Target: L-rhamnose mutarotase from Holdemania, MKLTLTRYAVRPGKEQLTREWMAVLNQRQAEVQETLSDEKMALEAIFMEEDAKGMALIWVDLQGEGTDVQDSAHPIDQVHLAYWRECIDSSVPPVELTSVNCFADPKVQLALLAAAGMGED
Starting binder, an 86-residue minibinder: SKYGKMSLNELIEELTELIAEVGRENPELYVEIIEPNAGSEEKAEKIAKEILEELKDYSAVSAKNARVRQIIKGIIKRVLKKYLNQ

Structure prediction before any mutation:
């Protein structure tokens, strides 16, 4: 199971569209949740950072390792991709942080491993 | 750098890696479409350009995000499946 934190810059002038994007994902949370097993994604969390220099999205994912996620065609994915194209500044390198510690309650850890497809071979 | 605008060749290289991943996950697409067309640079480039058109603004940043990467691979599968029906 791999914990990743990545910072993606938002295009200048796309701040409100980015807020709309995050609101759409929250409103359609059940559809987003359906996509998680296809990605072996035990947890996906998105933070928004905004200051005088601009806006960024901080993307945290806890995903199963070793194999790619399964094929799926969810309507929410097209919405997600459309916002990604409009909002993410591809000219700015993303900042990936190294996970140095990750601790979970043993009961929660078992559930996370199962959700990531790592509870059994 | 690859975090700005990518040349057509750079885009094709990044896309080839994703197509290879799709092929490893989908044996029918590999055997029927990917492998037969890989032997012709012209045919492989044509397929890659069609996929890039469906992706629109593909970038190296997109390949870094796990969710977006899965969505892009889904688009690749749909384009390749059109060739199965031809």
């Amino acid at each position: 199971m791999k914990l990743t934190l990545t910072r993606y810059a938002v295009r200048p002038g796309k701040e409100q569209l980015t807020r709309e994007w995050m609101a759409v994902l929250n409103q359609r949370q059940a559809e987003v949740q359906e996509t998680l097993s296809d990605e072996k994604m035990a947890l996906e969390a998105i933070f928004m950072e905004e200051d005088a220099k601009g806006m960024a999205l901080i993307w945290v994912d806890l995903q199963g390792e070793g194999t790619d996620v399964q094929d799926s065609a969810h309507p929410i994915d097209q919405v997600h991709l459309a916002y990604w194209r409009e909002c993410i500044d591809s000219s700015v390198p993303p900042v990936e942080l190294t996970s140095v510690n990750c601790f979970a309650d043993p009961k929660v850890q078992l559930a996370l491993l199962a959700a990531a497809g790592m509870g059994e071979d | 750098s690859k975090y700005g605008k990518m040349s057509l060749n750079e885009l094709i290289e990044e896309l080839t890696e994703l197509i290879a991943e799709v092929g490893r996950e989908n044996p029918e697409l590999y055997v029927e479409i990917i492998e037969p067309n890989a032997g012709s640079e012209e045919k492989a480039e044509k397929i890659a350009k069609e996929i890039l058109e469906e992706l629109k603004d593909y970038s190296a940043v997109s390949a870094k995000n796990a969710r977006v990467r899965q969505i892009i691979k889904g688009i690749i599968k749909r384009v390749l499946k059109k060739y199965l029906n031809q």

All the structures and outcomes here were computed by a model, and none was measured in a lab.

Step 1 made three replacements in the starting binder: G4W, E54K and K73A. In comparison to the reference, the binder carrying them showed no real change in predicted affinity for the target, so the starting design stayed the reference. G4, in a loop, had only grazed the target's S90 and S91, and W4 found no steady contact. On helix 3, E54 had made a backbone hydrogen bond to the target's R85, which K54 lost. On helix 5, A73 packed against the target's V69, where K73 had touched nothing steadily. These small losses and gains may have cancelled out.

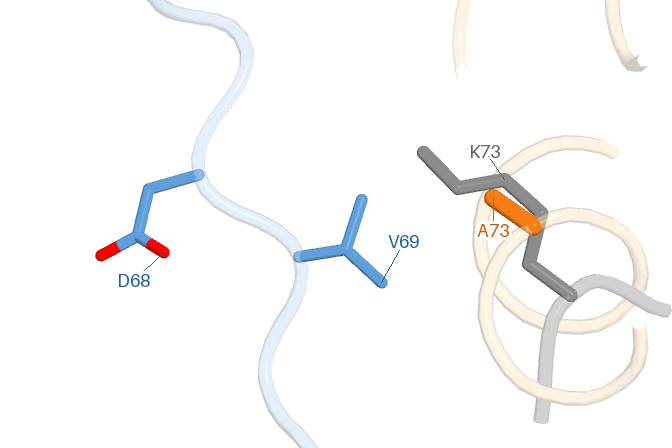
Close-up of K73A, with the old side chain in gray, the new one in orange, and the target's D68 and V69 in blue. Each close-up shows one of several predicted models, with close polar atoms joined by dashes; a bond that most other predictions lack is treated as absent in the text.

Step 2 applied V68F and I71R, both on helix 5. With the two in place, contact with the target was predicted to strengthen, and this binder became the new reference. V68 had packed on the target's W84; F68 reached H80 and L81 as well. I71 had packed on D77, H80 and L81, whereas R71 formed salt bridges with E39 and D77 and a hydrogen bond to S72. A larger aromatic ring beside W84 and a positive charge among acids both plausibly helped, but the binder also shifted its pose, and the two effects can't be separated.

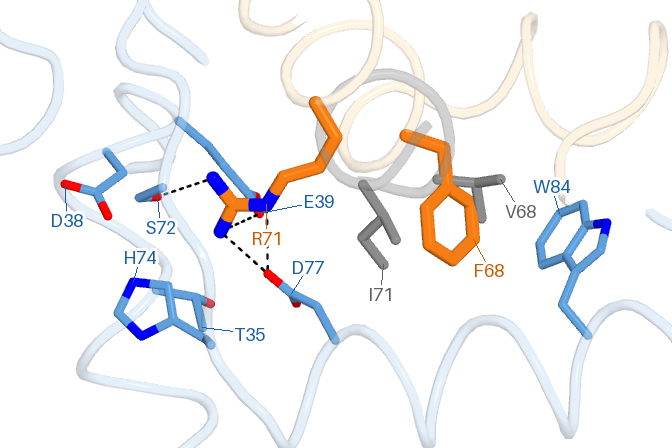
Close-up of V68F and I71R, with the target's T35, D38, E39, S72, H74, D77 and W84.

Step 3 tried N65K, in the loop before helix 5, together with R71K. Honestly, the double mutant looked like a step backward in predicted binding, and the reference stayed put. N65 had hydrogen-bonded to the target's Y8 and packed on Y8 and W84, while R71 held its salt bridges to E39 and D77. The model could not place either new lysine reliably, so the contacts don't show which one did the harm.

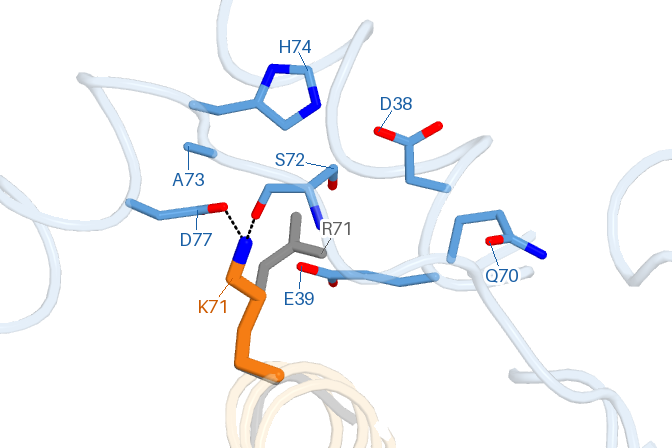
Close-up of R71K, with the target's D38, E39, Q70, S72, A73, H74 and D77.

Step 4 made one replacement on helix 5, R78K. It presumably left the binder on par with the reference, which was kept. Both side chains packed on the target's D71 and formed a salt bridge with it. The likely reason is simple: the positive charge was preserved.

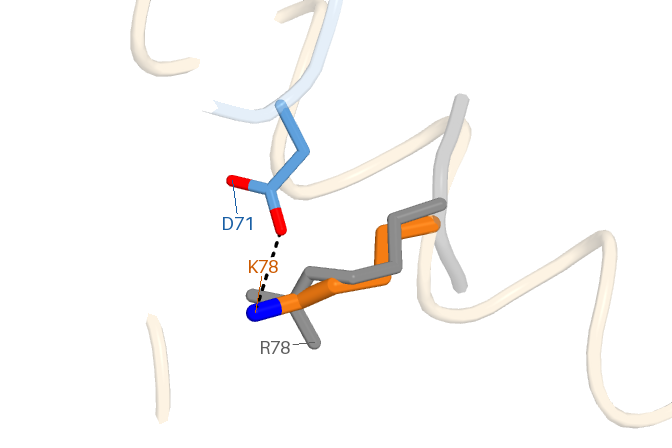
Close-up of R78K, with the target's D71.

Step 5 paired K64I on helix 4 with K77Y on helix 5. In comparison to the reference, this binder showed a predicted loss of affinity, and it was set aside. K64 had packed on the target's P94; I64 instead made a backbone hydrogen bond to Y8. K77 had formed a salt bridge with D68 and a hydrogen bond to the backbone of V69, while Y77 merely packed on T67 and D68. Losing a positive charge next to D68 may have contributed, though the K64I change came with it.

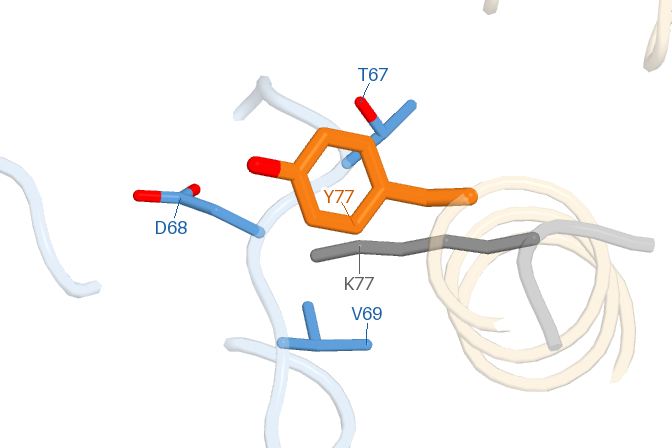
Close-up of K77Y, with the target's T67, D68 and V69.

Step 6 tested N65K by itself. Contact with the target was predicted to weaken severely, and the reference did not change. N65 had given the target's Y8 a hydrogen bond while packing on Y8 and W84; K65 had no reliable placement. So this replacement alone was enough to spoil the predicted binding. A longer, charged side chain probably suits this spot between aromatic residues poorly.

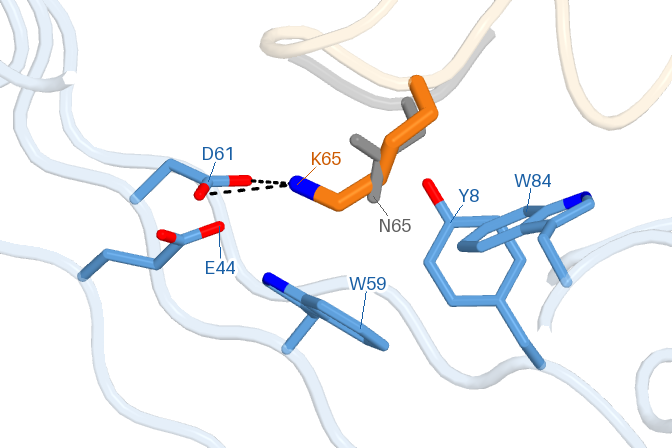
Close-up of N65K, with the target's Y8, E44, W59, D61 and W84.

Step 7 replaced a small polar residue on helix 4 with a larger greasy one, S62L. Honestly, the mutant looked like a step backward in the predictions, so the reference was retained. S62 had packed on the target's W84, but L62 could not be placed with confidence. Leucine may simply be too bulky here.

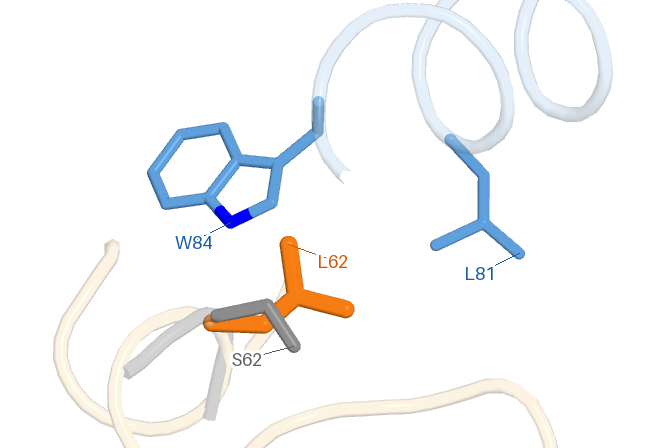
Close-up of S62L, with the target's L81 and W84.

Step 8 combined four replacements: K5I, N65D, A66I and R71L. Together they presumably made the binder far inferior to the reference, which remained in place. K5 had no steady contact to lose. N65 had bonded to Y8, A66 had packed on the target's D61 and made a backbone hydrogen bond to Q63, and R71 had paired with E39 and D77. None of the new side chains had a trustworthy position. R71L removed a positive charge facing acids, a plausible cost, but the blame can't be divided among the four.

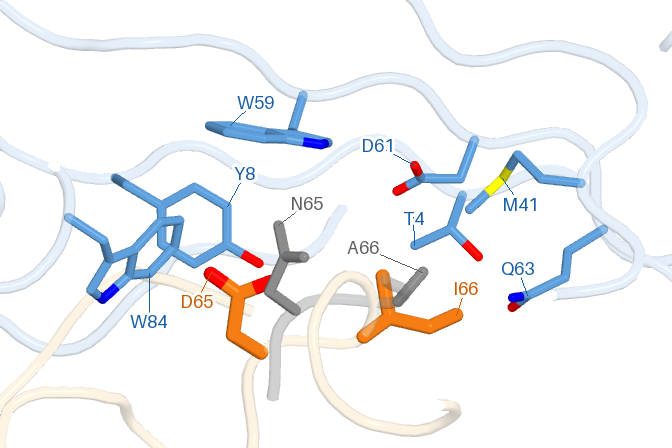
Close-up of N65D and A66I, laid onto the earlier design's pose, with the target's T4, Y8, M41, W59, D61, Q63 and W84.

Step 9 brought in S59P, V61Q and K73R. In comparison to the reference, the binder carrying all three showed a predicted gain in affinity, and it became the new reference. S59, in a loop, had only brushed the target's W84; P59 packed on W84 and R85. V61 had packed on Y8, S90 and P94, whereas Q61 kept S90 and P94 and added hydrogen bonds to the backbone of S90 and V92. R73 made only light contact with G66, T67 and V69. The extra packing and hydrogen bonds may explain the gain, with no way to rank the three.

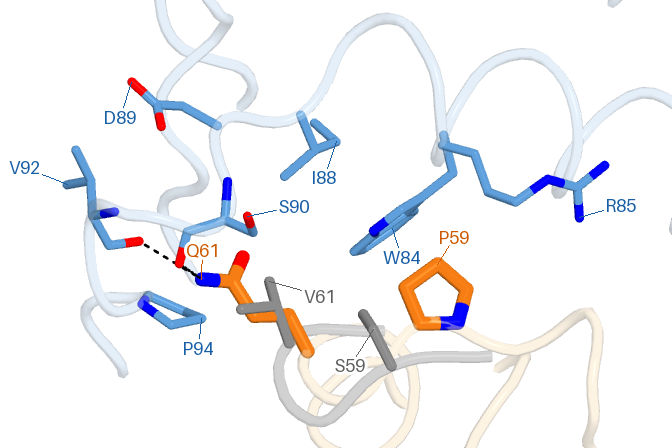
Close-up of S59P and V61Q, with the target's W84, R85, I88, D89, S90, V92 and P94.

Step 10 tried Q61M, N65M and R78K. Contact with the target was predicted to weaken drastically, and the reference stood. Q61 had held the backbone of S90 and V92, and N65 had bonded to Y8 through both its backbone and its side chain. R78 had paired with D71. All three new side chains lacked a reliable placement. Methionine cannot replace the side-chain hydrogen bonds of Q61 or N65, which is a reasonable suspicion but not an isolated cause.

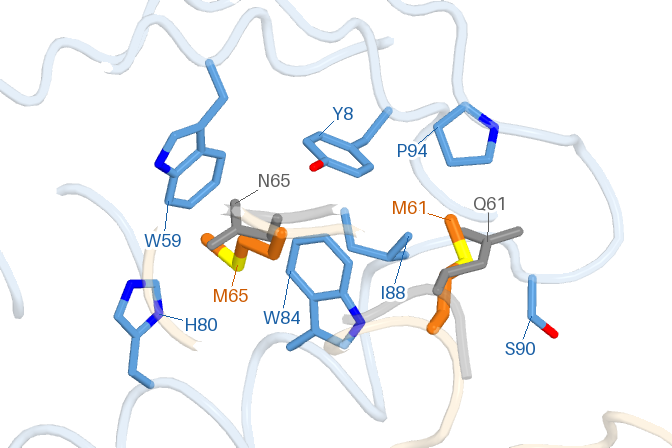
Close-up of Q61M and N65M, with the target's Y8, W59, H80, W84, I88, S90 and P94.

Step 11 changed two arginines on helix 5 to glutamine, R67Q and R78Q. Honestly, this mutant looked like a large step backward in predicted binding, and it was not carried forward. R67 had formed salt bridges with the target's E39, E44 and D77 and a hydrogen bond to T35, while R78 had paired with D71. Neither glutamine could be placed confidently. Glutamine carries no charge, so those salt bridges could not survive, and R67 had more of them to lose.

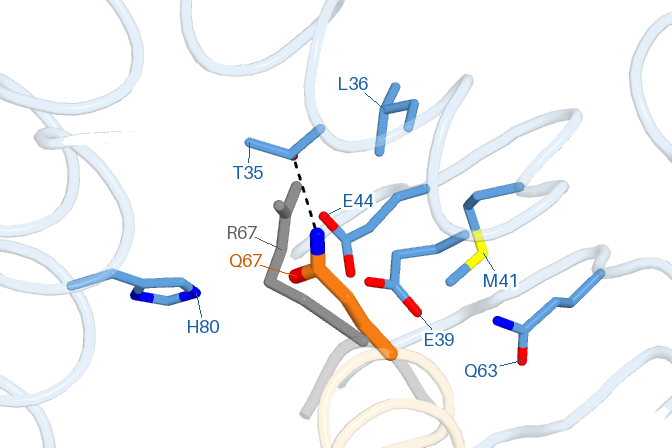
Close-up of R67Q, with the target's T35, L36, E39, M41, E44, Q63 and H80.

Step 12 returned to helix 4 with S62T. The replacement presumably made the binder superior to the reference, by the model's reckoning, and it took over that role. Both S62 and T62 packed on the target's W84, and a few contacts elsewhere were actually lost, including the bond from Q61 to the S90 backbone. The contacts therefore don't explain the gain fully. Threonine's slightly larger side chain may fill the space beside W84 better than serine, without leucine's bulk.

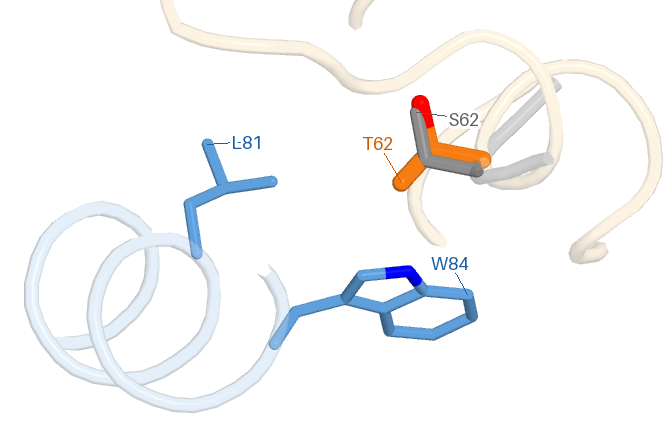
Close-up of S62T, with the target's L81 and W84.

Step 13 reversed a charge near the end of helix 5 with K81E. In comparison to the reference, the binder showed a predicted loss of affinity, and the reference stayed. Neither K81 nor E81 had steady contact with the target, so the contacts say little. A negative charge on a helix that faces the target's D68 and D71 may have been unwelcome.

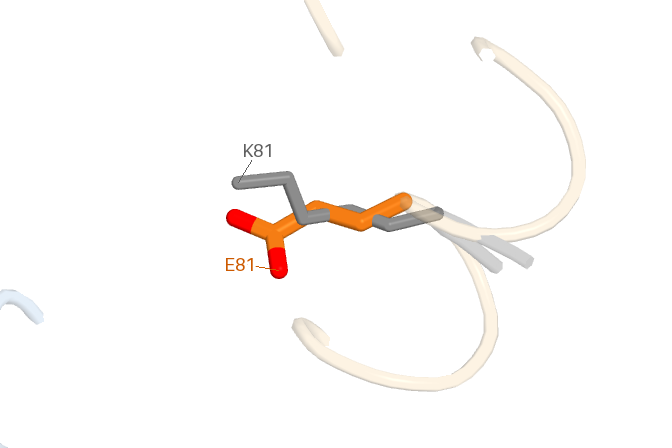
Close-up of K81E, with no target residue near enough to be drawn.

Step 14 replaced a charged residue with a shorter neutral one, R78N. Contact with the target was predicted to persist at much the same strength, and the reference was kept. R78 had packed on D71 and formed a salt bridge with it; N78 only skimmed Q70. Elsewhere, R73 now packed on D68 and Q70 of the binder formed a backbone-to-backbone hydrogen bond with V69, which may have offset the loss.

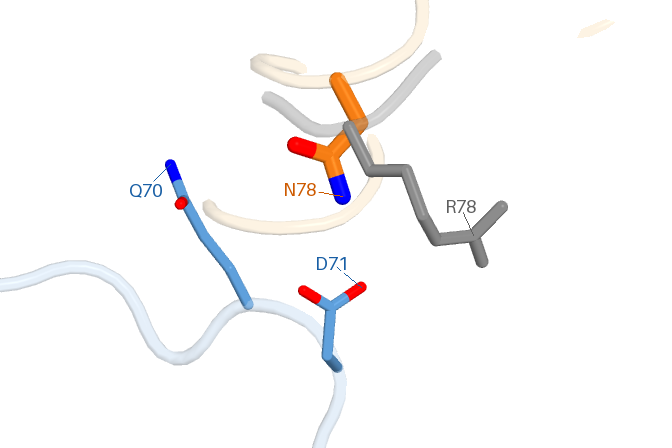
Close-up of R78N, with the target's Q70 and D71.

Step 15 added a hydroxyl to the aromatic ring on helix 5, F68Y. Honestly, the mutant looked like a step backward in predicted binding, and F68 stayed in the reference. F68 had packed on the target's D77, H80, L81 and W84. Y68 kept all but D77 and gained a hydrogen bond to H80. That bond evidently did not pay its way in the model, perhaps because a polar group sits less comfortably beside L81 and W84.

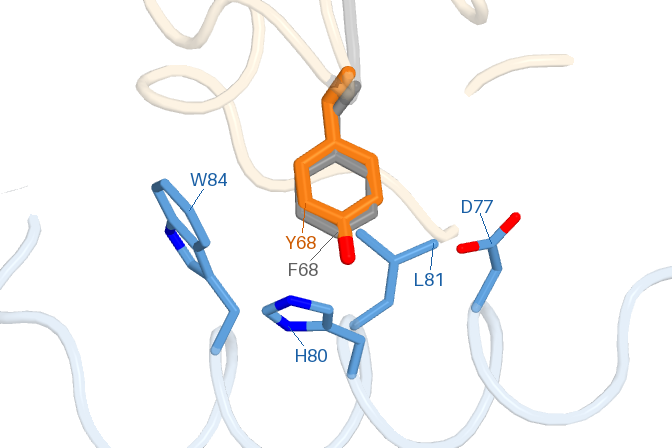
Close-up of F68Y, with the target's D77, H80, L81 and W84.

Step 16 joined R78N with K81E. The pair presumably made the binder inferior to the reference, which was left unchanged. N78 hydrogen-bonded to D71 in place of R78's salt bridge, and E81, like K81, found no steady partner. Since R78N had been neutral alone and K81E harmful alone in the predictions, the charge reversal was the likelier burden.

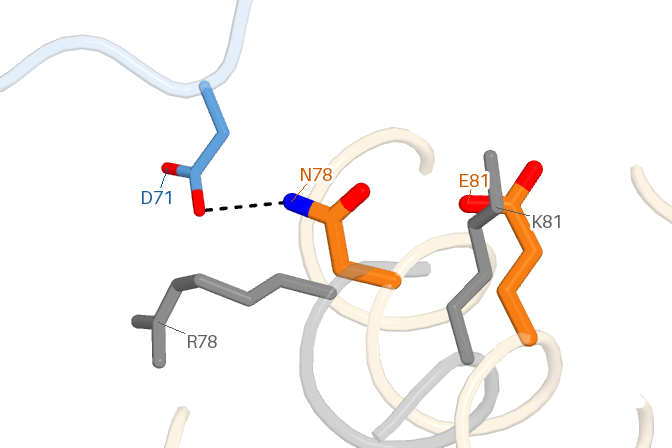
Close-up of R78N and K81E, with the target's D71.

Step 17 kept that pair and added two more replacements: E25K, R78N, K81E and K77R. In comparison to the reference, this binder showed a predicted gain in affinity and became the new reference. K25, in a loop, had no steady contact, as E25 had none. R77 kept K77's salt bridge with D68 and added packing on Q70. N78 now hydrogen-bonded to Q70's side chain and backbone, and E81 bonded to Q70 too. Set against step 16, the difference came from E25K, K77R or both; each makes the binder more positive, which may suit an acidic surface.

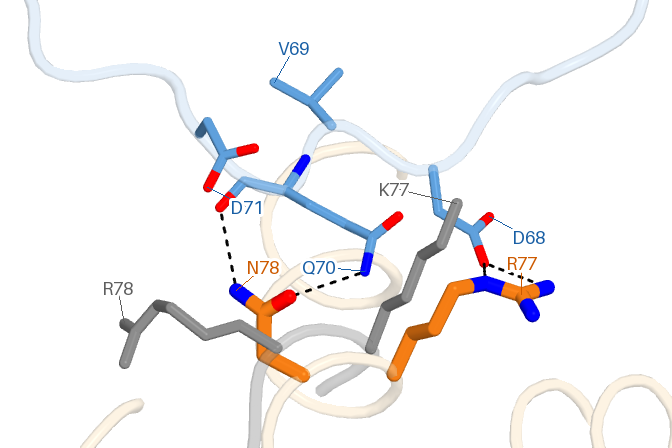
Close-up of K77R and R78N, with the target's D68, V69, Q70 and D71.

Step 18 tried D57Y, in the loop after helix 3, with G74H on helix 5. Contact with the target was predicted to weaken greatly, and the reference held. D57 had formed a salt bridge and a backbone hydrogen bond with the target's R85; Y57 only packed on it. G74 had lightly touched D68, V69 and Q70, and H74 packed on D71. Losing the negative charge opposite R85 was a plausible cost, though added bulk at G74 could also have mattered.

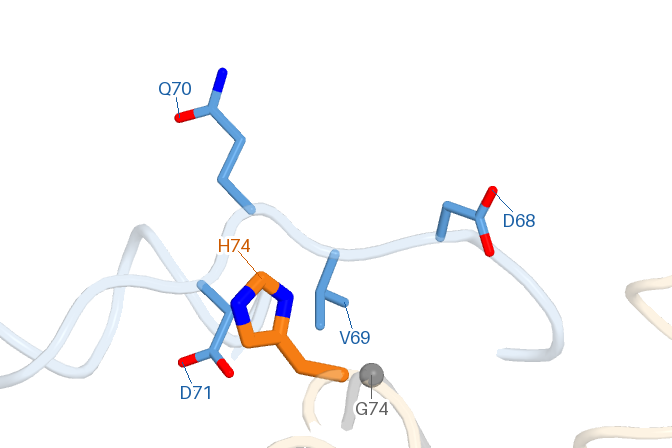
Close-up of G74H, with the target's D68, V69, Q70 and D71.

Step 19 combined T62G, Q70I and G74T. Honestly, the triple mutant looked like a big step backward in the predictions, and the reference was retained. T62 had packed on W84, which G62 scarcely touched. Q70 had packed on E39 and shared a backbone-to-backbone hydrogen bond with V69; I70 kept only the packing. T74 gained a hydrogen bond to V69's backbone. Glycine's lack of a side chain probably cost contact at W84, but the three effects remain tangled.

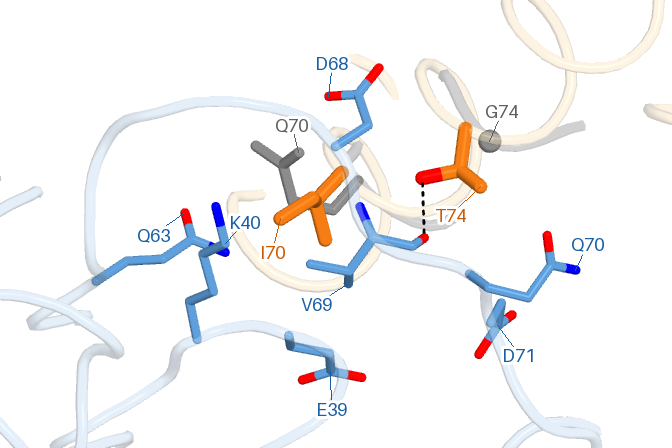
Close-up of Q70I and G74T, with the target's E39, K40, Q63, D68, V69, Q70 and D71.

The best design overall was therefore the binder from step 17, predicted to bind far better than the starting one: SKYGKMSLNELIEELTELIAEVGRKNPELYVEIIEPNAGSEEKAEKIAKEILEELKDYPAQTAKNARFRQRIRGIIRNVLEKYLNQ

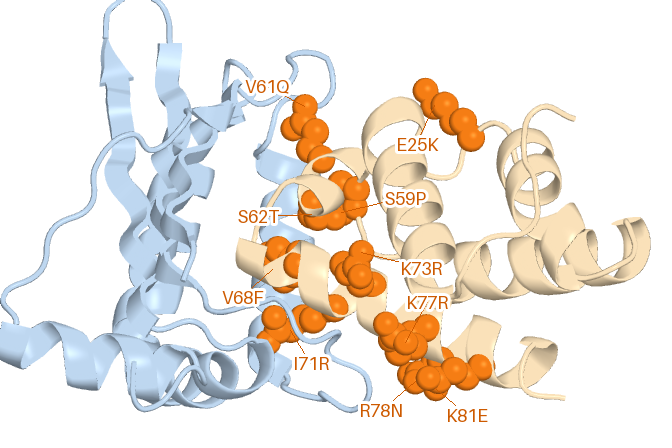
The whole final complex, with the target in pale blue, the binder in pale orange, and the side chains that differ from the start as orange spheres.

What does this target want from a binder? The predictions favor a helix 5 rich in positive charge, set against the target's acids. R67 faces E44 and D77, R71 faces E39 and D77, and R73 and R77 face D68. Arginine is the residue to keep at 67 and 71, although the replacements that removed it always came with others. At 77, a positive side chain looks preferable to tyrosine, with the same caveat.

Around the target's W84, fit seems to matter most. Position 68 favors phenylalanine over tyrosine, and position 62 favors threonine over serine, with leucine a poor choice. Position 65 is the most clearly demanding: asparagine bonds to Y8 and packs between W59 and W84. Lysine alone was predicted to ruin binding there, and aspartate and methionine appeared only in failing combinations.

At the edges, an acid at 57 suits R85, while proline at 59 and glutamine at 61 arrived together in a predicted gain. Position 78 is forgiving: lysine and asparagine each matched arginine in the model. Glutamate at 81 looked harmful alone, yet was tolerated alongside E25K and K77R. It is safest to avoid bulk at G74 and to leave A66 and Q70 alone, though none of these was tested in isolation.